Biochemist: An arginine on one of the target's loops stands out, with acidic binder side chains gathered around it. The target is the UPF0235 protein BAJATHORv1_20067 from the Asgard group, and the binder is a 79-residue minibinder.

Target sequence: MTEEAAWDSESGTFLRVVVKPKSRERELIADIEQSWVVINLKSAARGGKANTELVKRVSKLFGLSTSEVLLVKGQRSREKIIQIYGLTAKEVMITLKASHKQ

Starting binder: PSKVDRGLAALYDIFMAGVRLTDDILQNNPGLSEEQRKQVRKSFKEFADKVQIVADALMELMDIEDANAGNPEIAALFQ

Here is the predicted structure of the unmutated complex.
């Protein structure tokens, strides 16, 4: 079940994320590991600013509104789980891999 | 864990109960029509939207707690 970074459910797709805070990198996707994606954020490690930045930048990456990306776990942690509506896990991973190769 | 931490944990549990219920209904009832399946998914999305509202409110309290970590009187309210 948790062998991949993204997985489907009937209610949407989950994505496991590890945040690199205070990053100077412009690219959102820092790395794609076996069971999580590493994401660069400008915001500090904690607080609503990092969570807001994450949701906004992930929704933009997938061409979705922020209402279609939900931070479901890890509001106070670098390790987070988000849910994405309207995309399958396959579609999510294709987009992440395409973004990371650029 | 603070009251905010406990609230976030409880919210996650409620959200995941909704996910499991939705999965169970859709996976274990092959006789449902496509219209019924759409209604189940719509109901879950409405539920998830409400979870997001609660999560946003808890994150506002989280930010207040964090901003006031150095004020013992205020910090105590979150314990």

Structural biologist: That is target Arg76, salt-bridged to binder Asp5, Glu65 and Asp66. The binder's first two helices lie across the target's strands, reaching Glu10 on another target loop. Every structure and outcome here is computed, not measured. Each trial makes replacements in the template, the best binder so far, and is compared with it.

Biochemist: Start with tyrosine 12 to phenylalanine and phenylalanine 15 to tryptophan. Tyr12 rests on target Val72 and Lys73, Phe15 on target Phe14, Leu70 and Val72. Tell me what these do to affinity.

Structural biologist: They lower predicted affinity sharply. Phe12 trades target Lys73 for Phe14, while Trp15 keeps Leu70, leaves Phe14 and Val72, and hydrogen-bonds to Gln83. The larger ring may fit this hydrophobic patch poorly, though the lost hydroxyl could also matter.

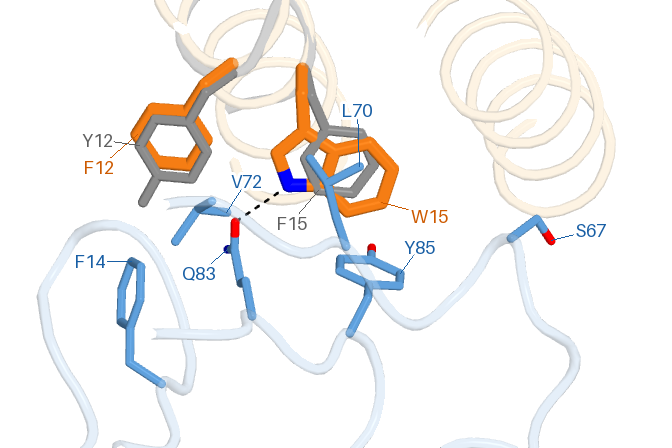
Tyrosine 12 to phenylalanine and phenylalanine 15 to tryptophan near target Phe14, Leu70 and Val72, with old side chains gray, new ones orange and target residues blue. Throughout, dashed lines are the polar contacts of just the one model drawn; some don't hold up in repeat predictions, and the text doesn't count them.

Biochemist: Is binding better after phenylalanine 15 to isoleucine with aspartate 23 to leucine, or not? Phe15 covers that patch, and Asp23 hydrogen-bonds to the backbone of target Glu10.

Structural biologist: It's predicted to be far worse, with no reliable binding arrangement. Isoleucine offers less surface, and leucine's side chain cannot hydrogen-bond; either could be responsible.

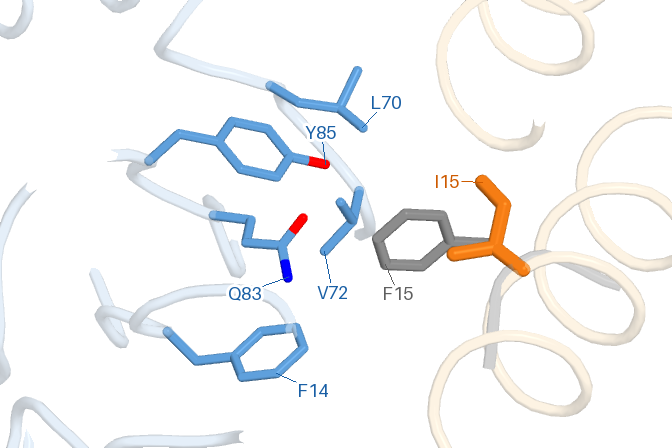
Phenylalanine 15 to isoleucine, overlaid on the template's pose, near target Phe14, Leu70 and Val72.

Biochemist: Is binding preserved with tyrosine 12 to leucine and lysine 45 to tyrosine? Tyr12 lies on target Val72 and Lys73, Lys45 on target Tyr85.

Structural biologist: No, predicted binding is greatly reduced. The complex is too uncertain to read contacts from, though leucine may not span what the ring does.

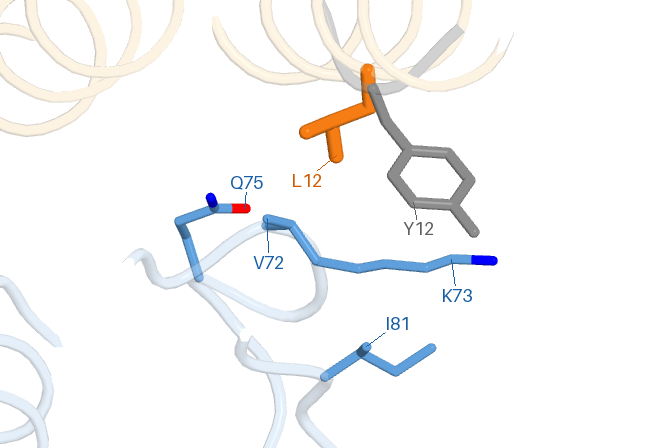
Tyrosine 12 to leucine, overlaid on the template's pose, near target Val72 and Lys73.

Biochemist: Suppose we introduce glutamine 36 to glutamate, at a second-helix position with no steady target contact. What happens to binding?

Structural biologist: Predicted binding increases, and this becomes the template. Glu36 has no steady contact either, so the interface doesn't explain the gain.

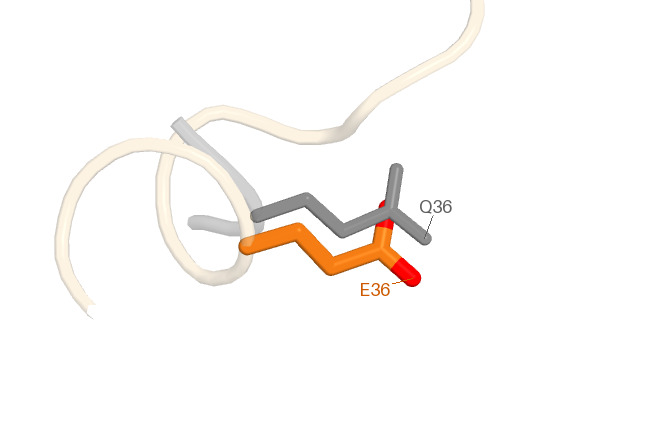
Glutamine 36 to glutamate, with no target residue close enough to draw.

Biochemist: Does tyrosine 12 to lysine with methionine 62 to leucine weaken binding? Besides Tyr12's contacts, that involves Met62's against target Gly47, Gln75 and Arg76.

Structural biologist: Yes, severely in the prediction, which finds no dependable placement. A positive charge near target Lys73 may be unwelcome, or branched leucine may lack methionine's reach.

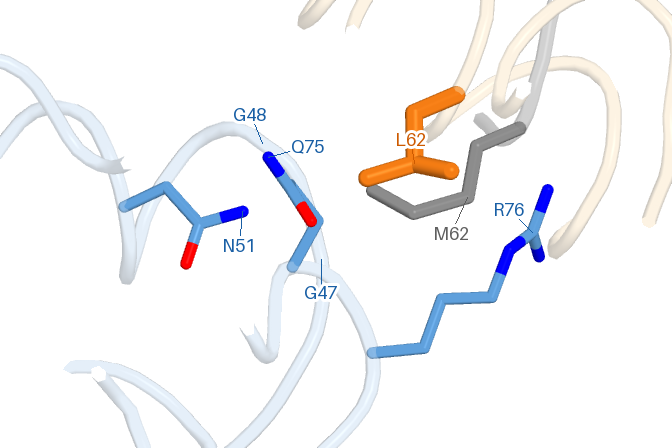
Methionine 62 to leucine near target Gly47, Gln75 and Arg76.

Biochemist: Tell me what aspartate 23 to tyrosine and glutamine 52 to phenylalanine do. Asp23 bonds to target Glu10's backbone, and Gln52 leans on target Leu70.

Structural biologist: They lower expected affinity greatly, and the binder's position becomes uncertain. Bulky rings may not fit where these smaller polar side chains sit.

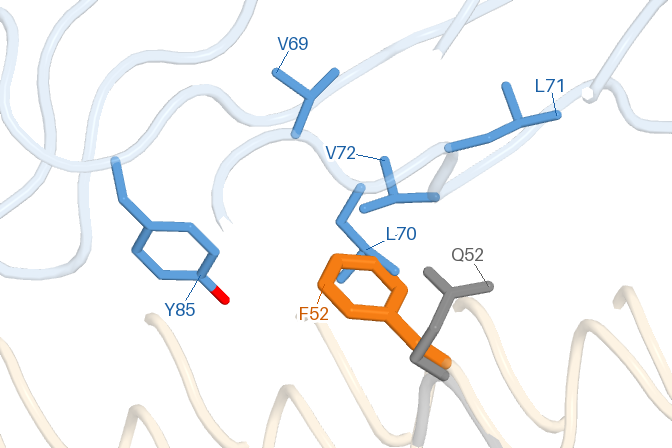
Glutamine 52 to phenylalanine, overlaid on the template's pose, near target Val69, Leu70 and Leu71.

Biochemist: Is binding better after aspartate 5 to glutamine and alanine 48 to valine? Asp5 pairs with target Arg76, and Ala48 grazes target Tyr85.

Structural biologist: No, it's computed to be much worse. Gln5 touches Arg76 without a salt bridge, Val48 only brushes target Leu70 and Gln83, and binder Met16 loses its contact with target Phe14. The missing charge may contribute, but it isn't isolated.

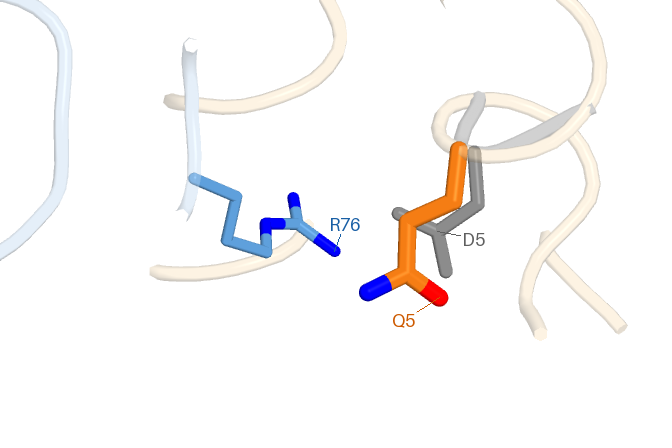
Aspartate 5 to glutamine beside target Arg76.

Biochemist: Met16 sits against target Phe14 in the template. Is binding preserved with methionine 16 to phenylalanine alone?

Structural biologist: No, modelled binding falls steeply, leaving no credible pose. This loss belongs to one replacement, and I infer that a rigid ring cannot settle where flexible methionine does.

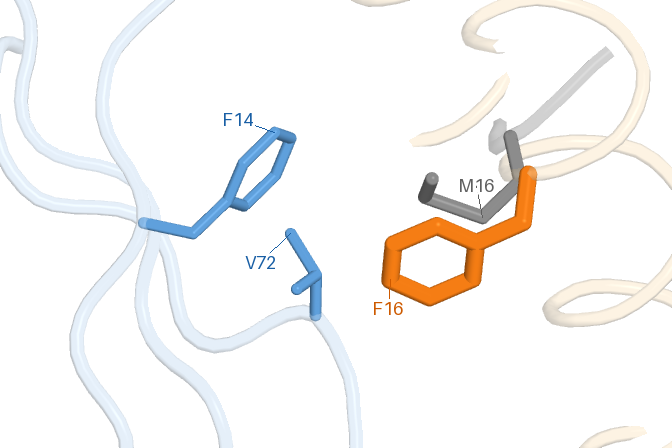
Methionine 16 to phenylalanine near target Phe14 and Val72.

Biochemist: Take phenylalanine 44 to serine with lysine 45 to valine. Both originals rest on target Tyr85, and Phe44 also meets target Ser11. What happens?

Structural biologist: Predicted binding decreases greatly. Neither new residue holds a steady contact, though binder Gln27 shifts from packing against target Glu10 to hydrogen-bonding with it. The shorter side chains probably leave Tyr85 uncovered.

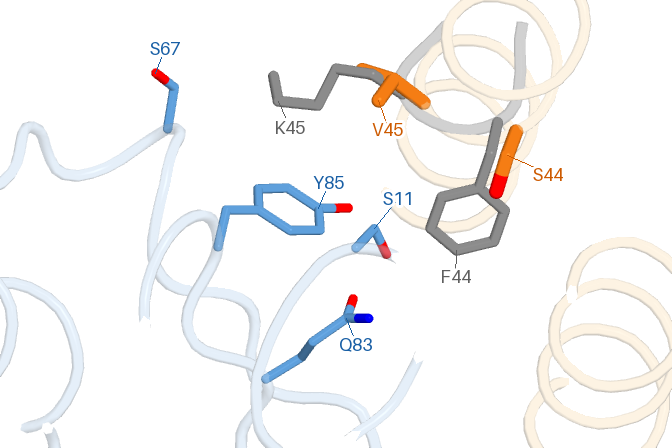
Phenylalanine 44 to serine and lysine 45 to valine near target Ser11 and Tyr85.

Biochemist: Does arginine 41 to tyrosine with alanine 55 to asparagine weaken binding? Arg41 forms a salt bridge with target Glu10, while Ala55 has no steady partner.

Structural biologist: No, it's predicted to strengthen it, and both join the template. Tyr41 lies against Glu10, and Asn55 hydrogen-bonds to target Gln75 and the backbone of target Leu71. Binder Gln27 gains a hydrogen bond to Glu10, and binder Gln52 one to target Thr66's backbone. An amide suits a strand's exposed backbone, so these bonds may outweigh the lost salt bridge, but the replacements share the credit.

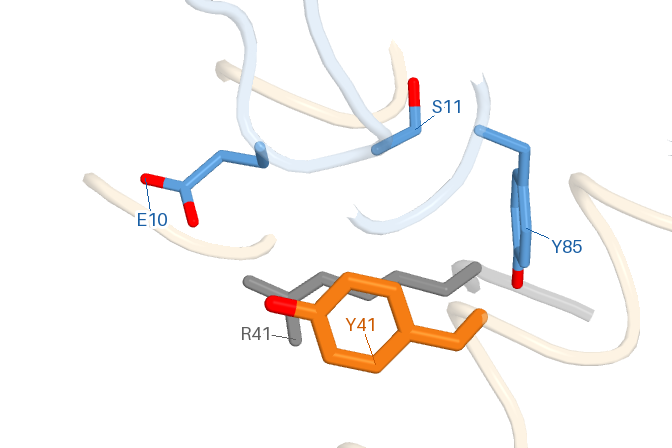
Arginine 41 to tyrosine near target Glu10, Ser11 and Tyr85.

Biochemist: Tell me what glutamine 27 to alanine and glutamine 52 to isoleucine do. Gln27 bonds to target Glu10; Gln52 touches target Leu70 and bonds to the backbone at Thr66 and Val69.

Structural biologist: They lower predicted affinity. Ala27 has no steady contact, and Ile52 only packs against target Ser67 and Leu70. Nonpolar contact apparently doesn't make up for the hydrogen bonds.

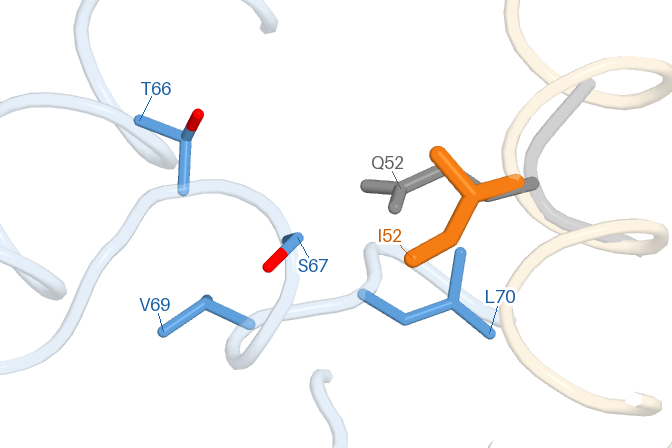
Glutamine 52 to isoleucine near target Thr66, Ser67, Val69 and Leu70.

Biochemist: Is binding better after glutamine 27 to arginine with aspartate 56 to asparagine? Gln27 has that bond to target Glu10, and Asp56 has no steady contact.

Structural biologist: Better, yes, by prediction, so both enter the template. Arg27 forms a salt bridge with Glu10, binder Tyr41 eases away from it, and Asn56 stays free. Restoring a positive partner for Glu10 is plausible as the reason, though removing Asp56's charge could help too.

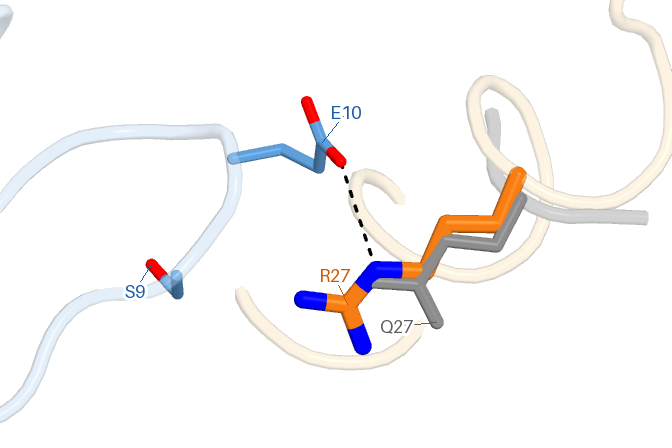
Glutamine 27 to arginine near target Ser9 and Glu10.

Biochemist: Asp63 hydrogen-bonds to the backbone of target Gly48. Is binding preserved with aspartate 63 to arginine?

Structural biologist: No, expected binding is reduced. Arg63 merely grazes target Gly47, which binder Met62 stops touching. Binder Tyr41 and Asn55 gain contacts with target Glu10 and Leu70 respectively, seemingly without compensating. Gly48 lies at the start of a helix, where backbone NH groups generally suit a carboxylate better than a positive charge.

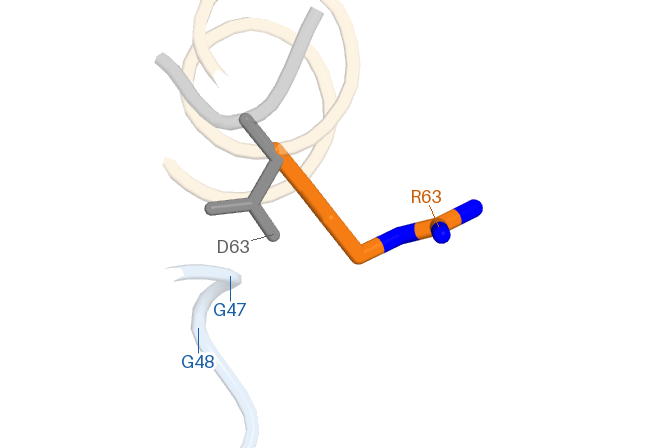
Aspartate 63 to arginine near target Gly47 and Gly48.

Biochemist: Suppose we introduce leucine 8 to phenylalanine and methionine 59 to phenylalanine. Both originals touch target Gln75, and Met59 also reaches target Asn51. What happens?

Structural biologist: Computed binding decreases. The rings keep those contacts, Phe59 adds target Leu71, and binder Lys45 and Val51 pick up target Glu68 and Leu70. But binder Asn55 loses its hydrogen bond to Gln75, perhaps because the rings crowd that glutamine.

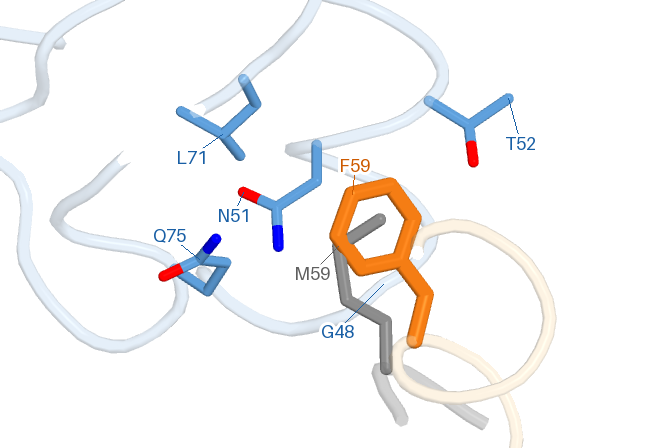
Methionine 59 to phenylalanine near target Asn51, Leu71 and Gln75.

Biochemist: Does tyrosine 41 to lysine with asparagine 55 to tyrosine weaken binding? Tyr41 now just skims target Glu10 and Tyr85, while Asn55 bonds to target Gln75 and Leu71's backbone.

Structural biologist: Yes, heavily in the model. Lys41 stays marginal. Tyr55 spreads over target Leu70, Val72 and Gln75 and bonds to Val72's backbone instead. I suspect asparagine's compact bonding geometry matters more than extra surface, though position 41 changes too.

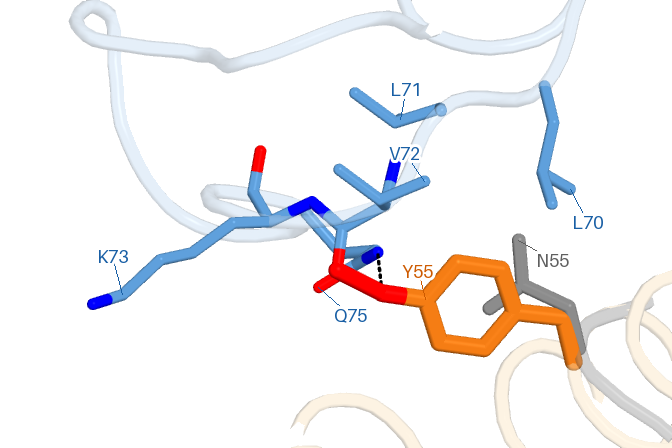
Asparagine 55 to tyrosine near target Leu70, Leu71, Val72 and Gln75.

Biochemist: Tell me what methionine 59 to isoleucine does by itself, given Met59's contacts with target Asn51 and Gln75.

Structural biologist: It leaves predicted affinity about unchanged, and the template keeps methionine. Ile59 retains Gln75 but not Asn51, so the Asn51 contact looks dispensable.

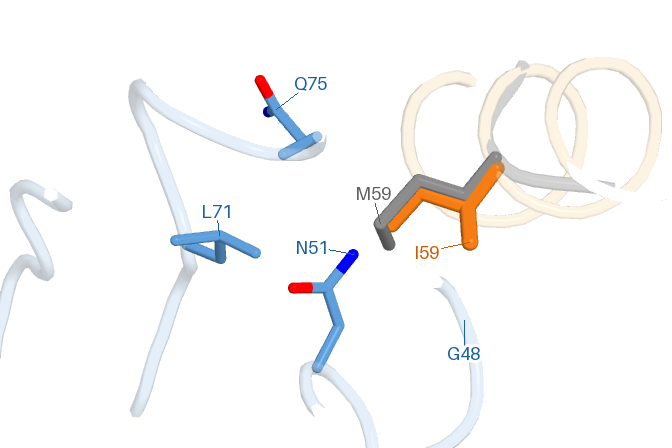
Methionine 59 to isoleucine near target Asn51 and Gln75.

Biochemist: Is binding better after aspartate 5 to glutamate and glutamate 65 to isoleucine? Both originals form salt bridges with target Arg76.

Structural biologist: No, the prediction is far worse. Glu5 keeps its bridge, but Ile65 has no steady contact. Binder Leu8 and Met59 now touch Arg76, and Met59 target Gly47, while binder Gln52 and Asn55 lose their bonds to the target backbone. A longer acid or a missing one may shift the whole helix pair.

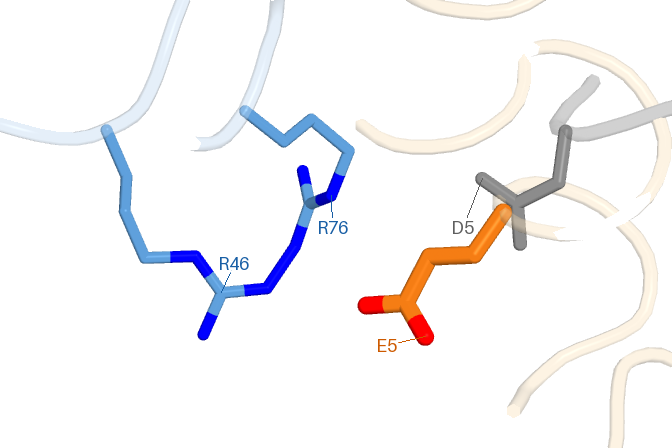
Aspartate 5 to glutamate near target Arg46 and Arg76.

Biochemist: Is binding preserved with tyrosine 12 to tryptophan and tyrosine 41 to phenylalanine? Tyr12 covers target Val72 and Lys73; Tyr41 skims target Glu10 and Tyr85.

Structural biologist: No, predicted binding is much reduced. Trp12 keeps the same partners, Phe41 brushes target Glu10 and Ser11, and binder Gln52 loses its bond to target Val69's backbone. Those modest shifts don't explain so large a drop.

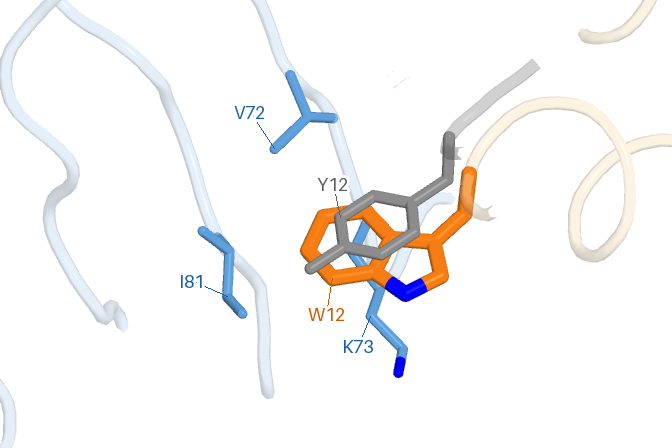
Tyrosine 12 to tryptophan near target Val72, Lys73 and Ile81.

Biochemist: Take tyrosine 41 to leucine with phenylalanine 44 to lysine. Tyr41 has those light contacts, and Phe44 rests on target Ser11 and Tyr85. What happens to binding?

Structural biologist: It's expected to decrease sharply, and no trustworthy complex emerges. Losing the ring against Tyr85 would fit the earlier serine result, but neither trial isolates position 44.

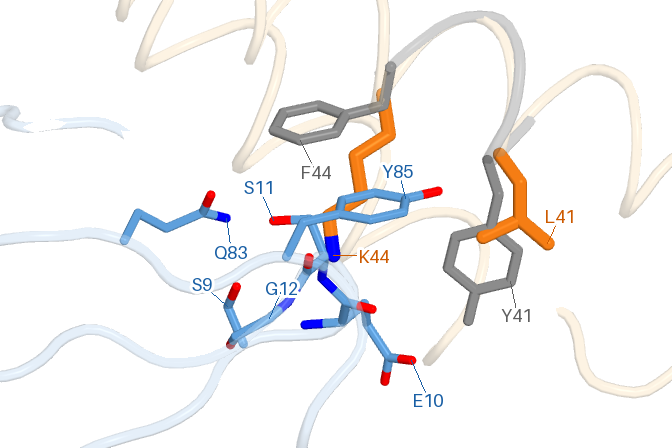
Tyrosine 41 to leucine and phenylalanine 44 to lysine, overlaid on the template's pose, near target Glu10, Ser11 and Tyr85.

Biochemist: Which design comes out best overall?

Structural biologist: The template carrying Arg27, Glu36, Tyr41, Asn55 and Asn56. It's predicted to bind far better than the starting binder, with a confidently modelled interface.

Final binder: PSKVDRGLAALYDIFMAGVRLTDDILRNNPGLSEEERKQVYKSFKEFADKVQIVNNALMELMDIEDANAGNPEIAALFQ

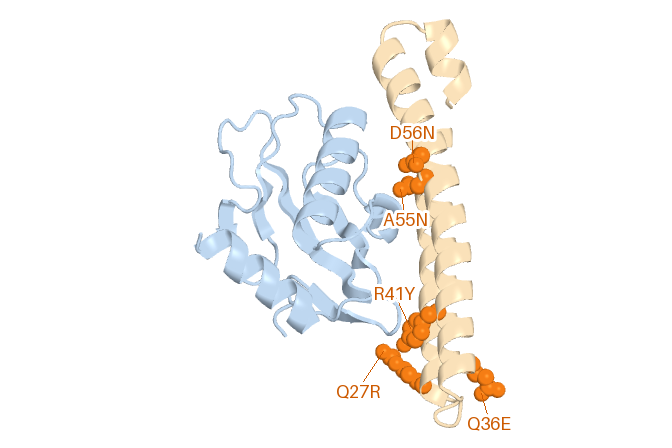
The final complex, with the target pale blue, the binder pale orange and side chains that differ from the start as orange spheres.

Biochemist: So what does this target want from a binder?

Structural biologist: The predictions favor a closely fitted hydrophobic middle. Binder Tyr12, Phe15, Met16 and Val19 cover the target's Phe14, Leu70, Val72 and Lys73, while binder Phe44 and Lys45 cover target Tyr85. Compact amides at binder positions 52 and 55 hydrogen-bond to the target backbone. Binder Leu8, Met59 and Met62 surround target Gln75, with isoleucine tolerated at 59.

At the ends, they favor complementary polar groups: binder Asp5, Glu65 and Asp66 around target Arg76, binder Asp63 at target Gly48, and binder Arg27 and Asp23 at target Glu10's side chain and backbone respectively. Glu36 is favored for reasons the contacts don't reveal.

They argue against phenylalanine at binder position 16 and arginine at 63. Less certainly, since those replacements come in pairs, they argue against altering Tyr12, Phe15 or Phe44, disturbing the acids around target Arg76, or trading hydrogen bonds for bulk.